# Mutating a nanobody against an antitoxin SocA-like protein

The target is the antitoxin SocA-like Panacea domain-containing protein from Halobacteria.

Target sequence: MPKIDQINNKKDLAFLLFHYADEVEGKTELQKLIFLLQEETEFKERYPDLEFEFTAYKYGPFSERVFDELEFLLSIGAIEAIDPEEEVDFIRDETDPSDPYAGKRFVVTEKGEKIMNGVNAALDDDLQVEFEEVIDQYTDLSLQELLEYVYKQYPEYTTESEIKEKILG

Starting nanobody, numbered sequentially along the chain: DVQLVESGGGLVQAGGSLRLSCAASGFTFSEYSMYWGRQAPGKGREWVSGIDYDGSITAYASSVKGRFTISRDNAKNTLYLQMNNLKPEDTALYYCARGRTPGLPGAYWGQGTQVTVSS

Structure prediction before any mutation:
């Protein structure tokens, strides 16, 4: 049985994202949602040792560590990587043949739900409200709308972007 | 520099056991999930097992579940794989990894240690 009664590792923020989002439409959306949870709630103030460090990269803010946590959630069967029902690939980097997650959608499994419920129960009630509000707000956006928001609100993360003109345009 | 150095491989008879070790340096080992992968001759790389940062959550590929045990010692910066009841199909180069998938940003892999299981 996994330990699910504490918030004490960076993976727990990934569990919390999936708890509220249920599914994530690709690795770019994943990166932006984790980024926004950190920037637009009080999570990093309450759990400063668990903050992912983001840098400006090809599609805006990016953290290599986020992919480490994604892979762990896949390894324990908490989430699955599946093909999308329709193509949503204009933003995704599909030219990297070594990336098995290019163009994939990440969905929560029944096992994942149990783990994620336990992690969420350890999260302070006020942070639970903030997480729900943030995730509900941003999962209503298309990927293009999400990127436009991030680029406008966090322009310091656009300096290495390969798609800035396409997004802001 | 991230370094992962595997050891403990060798030739073993079917039904035997081996314990692999991986010495980690160049990063804060206790903050990362770690993995074992393997590559058999003429085949692609295969994920074998994973373990979270404090060792409380482990996961295994179906082909090794019940026979292999992943563990870690954060005080020694060392990852382990205990392999029991070895089969000829377990013959492979075994890699220690931070990051399950090669080619993703931030993935680091060791050189590997050879395990050969004779029938």
């Amino acid at each position: 049985m996994p330990k699910i009664d504490q918030i004490n590792n960076k993976k727990d923020l990934a569990f919390l994202l999936f708890h509220y989002a249920d599914e994530v439409e690709g690795k770019t959306e994943l990166q932006k949602l984790i980024f926004l949870l950190q920037e637009e709630t009080e999570f990093k103030e309450r759990y400063p040792d668990l903050e992912f460090e983001f840098t400006a990269y090809k599609y805006g803010p990016f953290s290599e560590r986020v992919f480490d946590e994604l892979e762990f959630l896949l390894s324990i069967g908490a989430i699955e990587a599946i093909d999308p029902e329709e193509e949503v690939d204009f933003i995704r980097d599909e030219t990297d043949p070594s990336d098995p997650y290019a163009g994939k959608r990440f969905v929560v499994t029944e096992k994942g739900e149990k783990i994620m419920n336990g992690v969420n129960a350890a999260l302070d009630d006020d942070l639970q409200v903030e997480f729900e509000e943030v995730i509900d707000q941003y999962t209503d956006l298309s990927l293009q709308e999400l990127l436009e928001y991030v680029y406008k609100q966090y322009p310091e993360y656009t300096t290495e972007s390969e798609i800035k003109e396409k997004i802001l345009g | 520099d991230v370094q992962l150095v595997e050891s403990g491989g060798g030739l073993v008879q079917a039904g035997g056991s081996l314990r692999l070790s991986c010495a980690a340096s160049g990063f804060t080992f206790s903050e990362y999930s770690m993995y074992w992968g393997r590559q058999a001759p003429g085949k692609g790389r295969e994920w074998v097992s994973g373990i979270d940062y404090d060792g409380s959550i482990t996961a295994y590929a179906s082909s090794v579940k019940g026979r292999f045990t992943i563990s870690r010692d954060n005080a020694k910066n060392t990852l382990y794989l205990q392999m029991n009841n070895l089969k000829p199909e377990d013959t492979a180069l075994y890699y220690c990894a931070r990051g399950r998938t090669p080619g993703l940003p931030g993935a680091y892999w060791g050189q590997g240690t050879q395990v050969t299981v004779s029938s």

All structures and outcomes here come from computation, and none is measured.

## Step 1: Y32N/G99D

With Y32N/G99D, computed binding goes down sharply from the starting design. Binder Y32, in CDR1, originally rests against target R65, while G99, in CDR3, grazes target D68 and E71. The variant cannot be placed reliably. Lost aromatic packing or an added negative charge beside acidic residues could each be responsible.

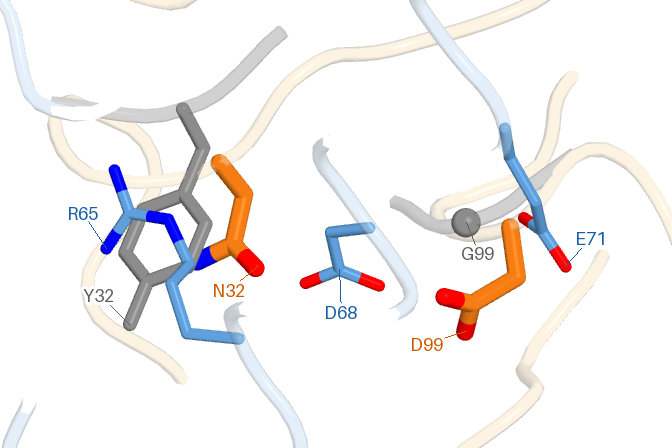
Y32N/G99D near target R65, D68 and E71, with old side chains gray, new ones orange and target residues blue. Only one of the repeated predictions is pictured each time, with dashes for its possible hydrogen bonds; a bond that most other predictions lack is treated as absent in the text.

## Step 2: Y53E/T101V

The predicted effect of Y53E/T101V is negative. Binder Y53, in CDR2, lies against target N9. Binder T101, in CDR3, hydrogen-bonds to target E71 and Y101 and packs against target P100. Valine keeps threonine's shape without its hydroxyl, which may matter, but the new pose is uncertain and neither mutation is isolated.

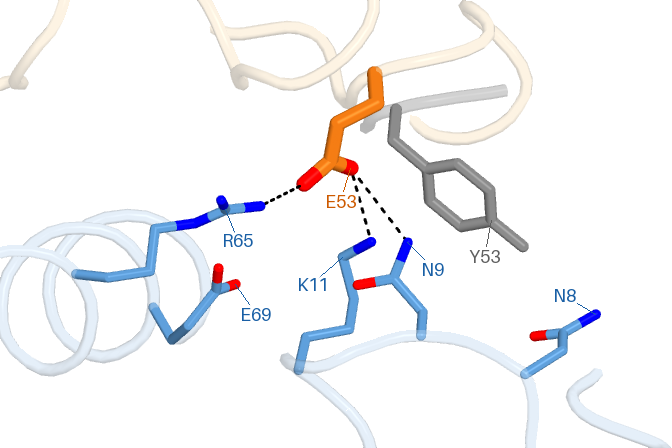
Y53E with target N8, N9, K11, R65 and E69.

## Step 3: G106R

G106R makes the nanobody much less likely to bind, by the model. This CDR3 glycine only brushes target E64, and no dependable complex emerges with arginine. With so little contact to lose, the likelier problem is crowding or a change in loop shape.

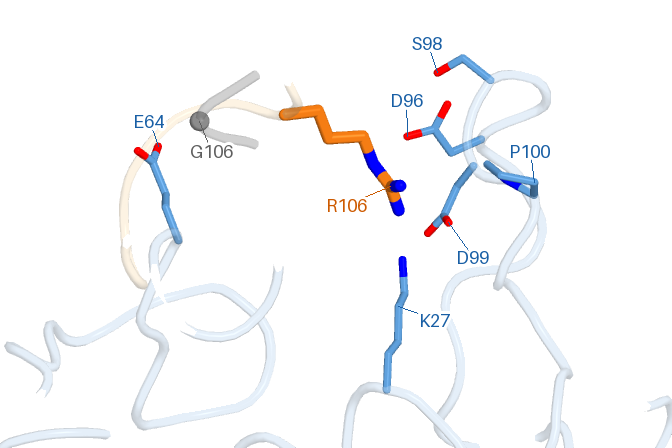
G106R laid onto the earlier pose, near target K27, E64, D96 and D99.

## Step 4: T101N/P105Y

Predicted affinity is lower for T101N/P105Y, whose placement is unclear. Asparagine is polar, but may not reproduce threonine's hydrogen bonds to target E71 and Y101. Tyrosine, meanwhile, replaces a rigid CDR3 proline that sits against target F62 and F67. Either mutation could disturb the loop's fit.

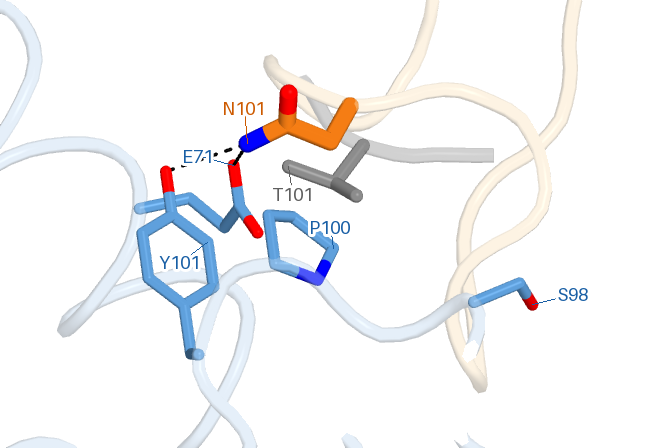
T101N beside target E71, S98, P100 and Y101.

## Step 5: D52M/T101Y

D52M/T101Y is predicted to be strongly deleterious. Binder D52, in CDR2, forms a salt bridge with target K11 and touches target F72. Methionine cannot keep that bridge, and tyrosine puts a large ring where the small threonine makes hydrogen bonds. Without a trustworthy pose, both remain possible causes.

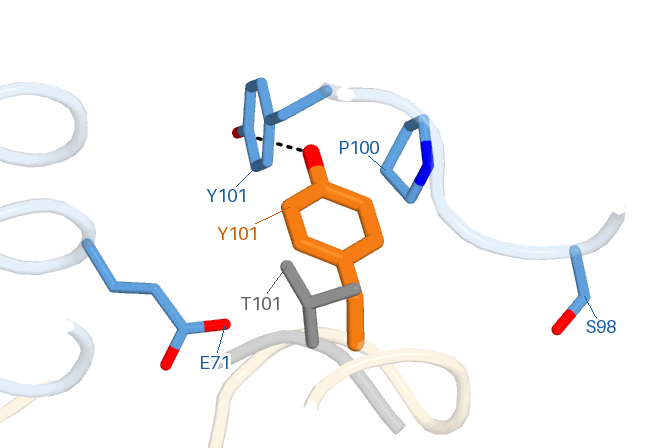
T101Y among target E71, S98, P100 and Y101.

## Step 6: T101V/P102E

Computed binding goes down with T101V/P102E, so the starting design remains the current lead. Valine again removes the hydroxyl at binder position 101. Its CDR3 neighbor P102 only skims target S98, but glutamate there could be repelled by this acidic part of the target. The modelled complex is too uncertain to tell.

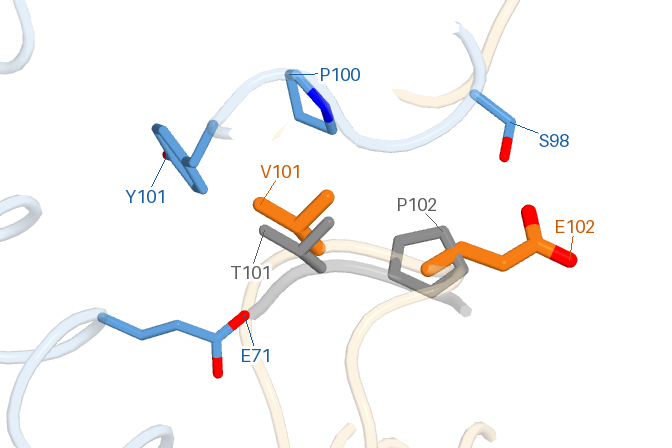
T101V/P102E with target E71, S98, P100 and Y101.

## Step 7: I57L/P102Y

Predicted affinity is higher with I57L/P102Y, and this variant becomes the current lead. In CDR2, leucine covers the same hydrophobic patch as isoleucine: target P2, F72 and I76. Binder Y102 makes no lasting target contact, and binder P105 loses its packing against target F62 and F67. These contacts do not explain the gain, and neither mutation can be credited alone.

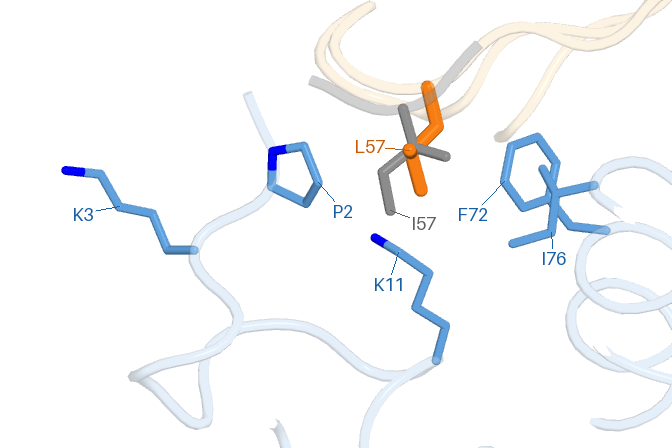
I57L beside target P2, F72 and I76.

## Step 8: G99S

G99S has a negative predicted effect. Serine hydrogen-bonds to target E71, which glycine hardly reaches. Binder R100 also gains packing against target S75, but binder L104 loses it against target Y101. An added hydrogen bond may not repay the cost of adjusting the loop around a new side chain.

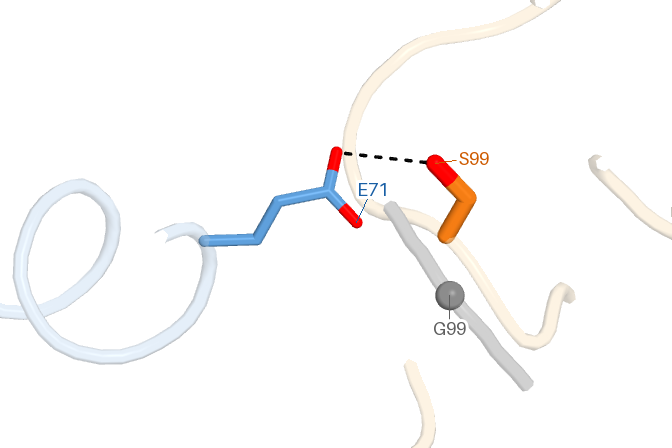
G99S next to target E71.

## Step 9: Y53F/S56G

For Y53F/S56G, predicted affinity is far lower and the binding pose is unresolved. In the current lead, binder Y53 both touches and hydrogen-bonds to target N9, while S56, also in CDR2, grazes target M1 and P2. Phenylalanine lacks tyrosine's hydroxyl and glycine may loosen the loop, so either could contribute.

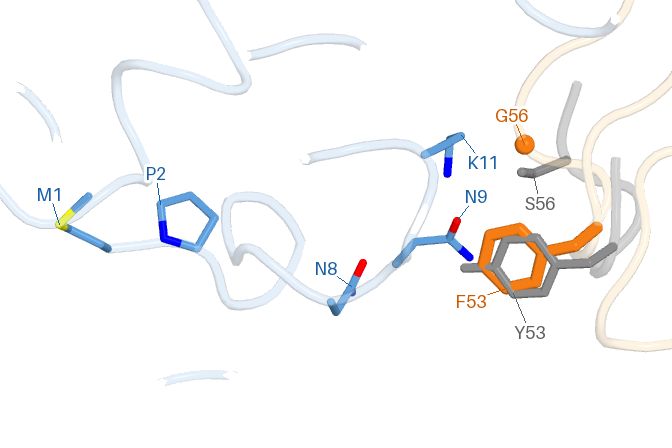
Y53F/S56G with target M1, P2, N8, N9 and K11.

## Step 10: S56Y/R100F

By the model, S56Y/R100F is less likely to bind. Binder Y56 gains packing against target P2 and K3. In CDR3, however, R100 had packed against target E71, made a backbone hydrogen bond to it and hydrogen-bonded to target S75, whereas F100 merely brushes E71. Elsewhere, binder L57 gains packing against target F15 and binder T101 against E71, while binder A59 loses S75. The lost polar contacts plausibly outweigh the added packing.

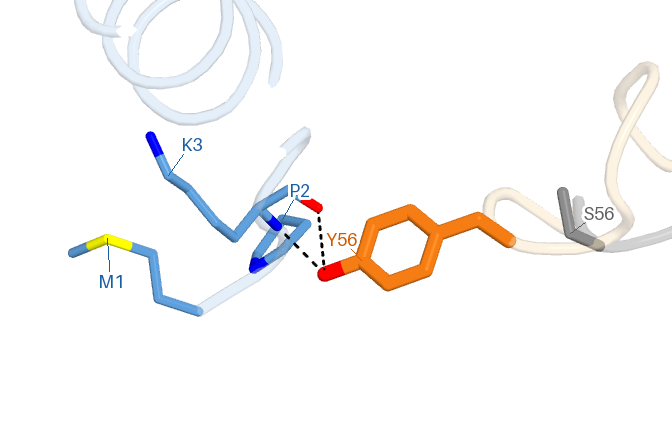
S56Y near target M1, P2 and K3.

## Step 11: R100S

Computed binding goes down steeply with R100S, and the model finds no convincing pose. Serine is polar, but probably too short to lie along target E71 while reaching target S75. This single mutation shows that the arginine side chain matters to the prediction.

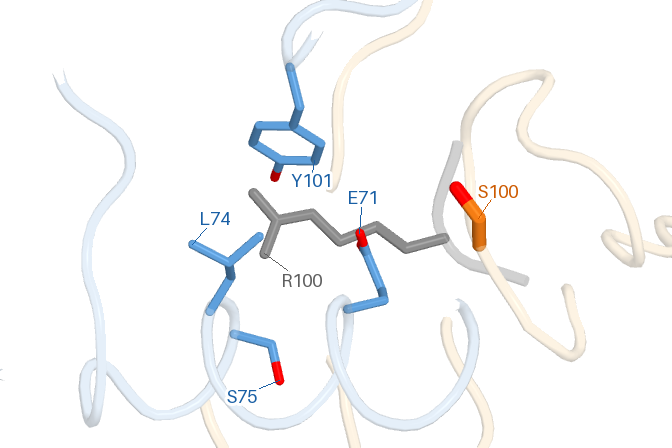
R100S with target E71, L74, S75 and Y101.

## Step 12: Y32E/P105Y

The predicted effect of Y32E/P105Y is strongly negative, with no reliable complex to inspect. Glutamate removes the ring resting on target R65 and may be repelled by nearby target D68. Binder P105 now only skims target E64, but could still shape CDR3. The two effects cannot be separated.

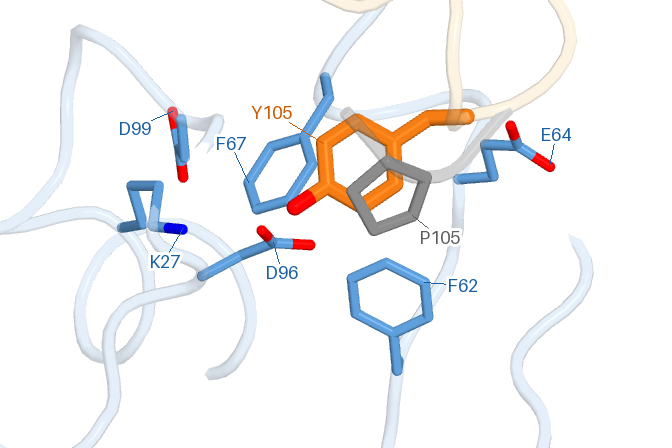
P105Y among target F62, E64, F67 and D99.

## Step 13: Y53E/D54W

Y53E/D54W is predicted to be beneficial, and both CDR2 mutations join the current lead. Binder E53 keeps a hydrogen bond to target N9 and adds salt bridges to target K11 and R65, although it lies near the acidic target E69. Binder W54 packs against target N8, whereas D54 had no stable contact. Binder D52 loses its bridge to K11.

The new charge pairing is a plausible explanation, but is not isolated. Y53E also appears in step 2, where the loss may instead reflect T101V or the different background.

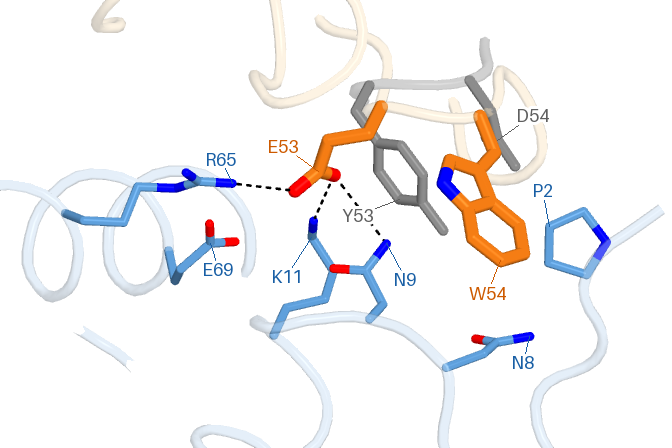
Y53E/D54W with target N8, N9, K11, R65 and E69.

## Step 14: Y32R

Computed binding goes up with Y32R, which is carried forward. Like tyrosine, arginine packs against target R65, and it adds a salt bridge to target D68. That bridge appears to outweigh both the nearby positive charge of R65 and the loss of packing between binder W54 and target N8. Neither asparagine nor glutamate, tried here earlier, could form it.

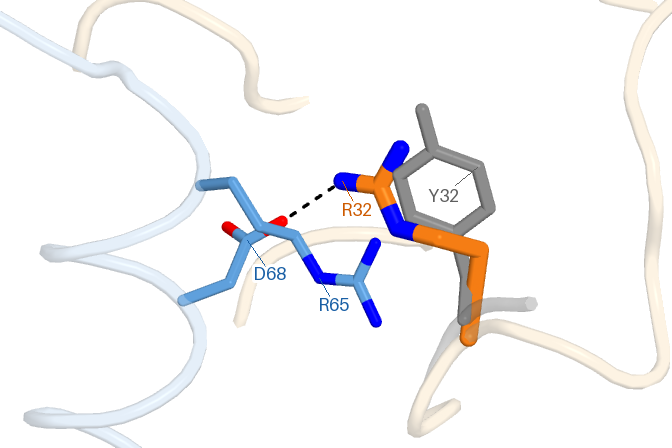
Y32R beside target R65 and D68.

## Step 15: A59Q

A59Q leaves the nanobody far less likely to bind, by the model, and without a well-defined pose. The methyl group of this CDR2 alanine sits against S75 and I76 on a target helix. Glutamine is probably too large and polar for that spot.

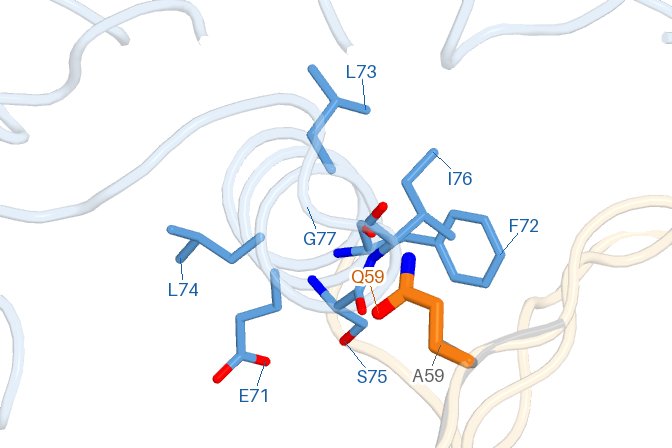
A59Q laid onto the earlier pose, near target F72, S75 and I76.

## Step 16: P105H/G106Y

P105H/G106Y is predicted to be highly deleterious, and its placement is uncertain. Both original CDR3 residues only graze target E64, so lost contacts explain little. Proline and glycine may support a loop shape that bulkier residues disrupt, consistent with the earlier mutations at these positions.

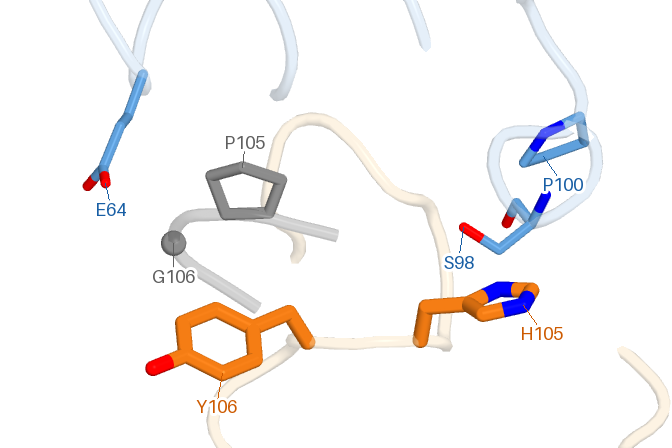
P105H/G106Y laid onto the earlier pose, near target E64, S98 and P100.

## The final design

The best design is the lead from step 14, carrying Y32R/Y53E/D54W/I57L/P102Y. Its predicted affinity is far higher than the starting design's, with moderate confidence in the modelled interface.

Final sequence: DVQLVESGGGLVQAGGSLRLSCAASGFTFSERSMYWGRQAPGKGREWVSGIDEWGSLTAYASSVKGRFTISRDNAKNTLYLQMNNLKPEDTALYYCARGRTYGLPGAYWGQGTQVTVSS

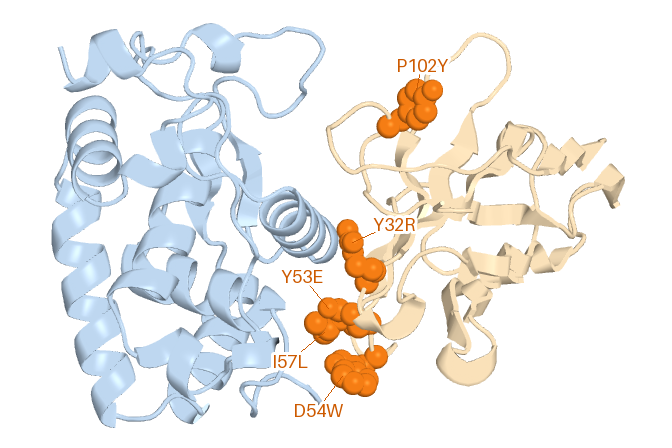
The final complex, with the target pale blue, the binder pale orange and side chains that differ from the start as orange spheres.

## What this target wants from a binder

The predictions favor close packing around target F72, S75 and I76. Binder S33, Y35, D52 and L57 surround F72, with Y35 also hydrogen-bonding to its backbone. Framework W47 meets S75, and a small residue at binder position 59 fits against S75 and I76.

Beside this patch, they favor matched charges: arginine at binder position 32 for target D68, and glutamate at 53 for target N9, K11 and R65, though the latter's gain is seen only together with W54. In CDR3, they favor the long, polar R100 for target E71 and S75, and the small, hydroxyl-bearing T101 for target E71 and Y101. Binder L104 supplies hydrophobic packing against the target loop from D99 to Y101.

The predictions argue against replacing binder R100 or enlarging A59, G99 or G106. Replacing binder T101 or P105 also looks unfavorable, although that evidence comes only from paired mutations.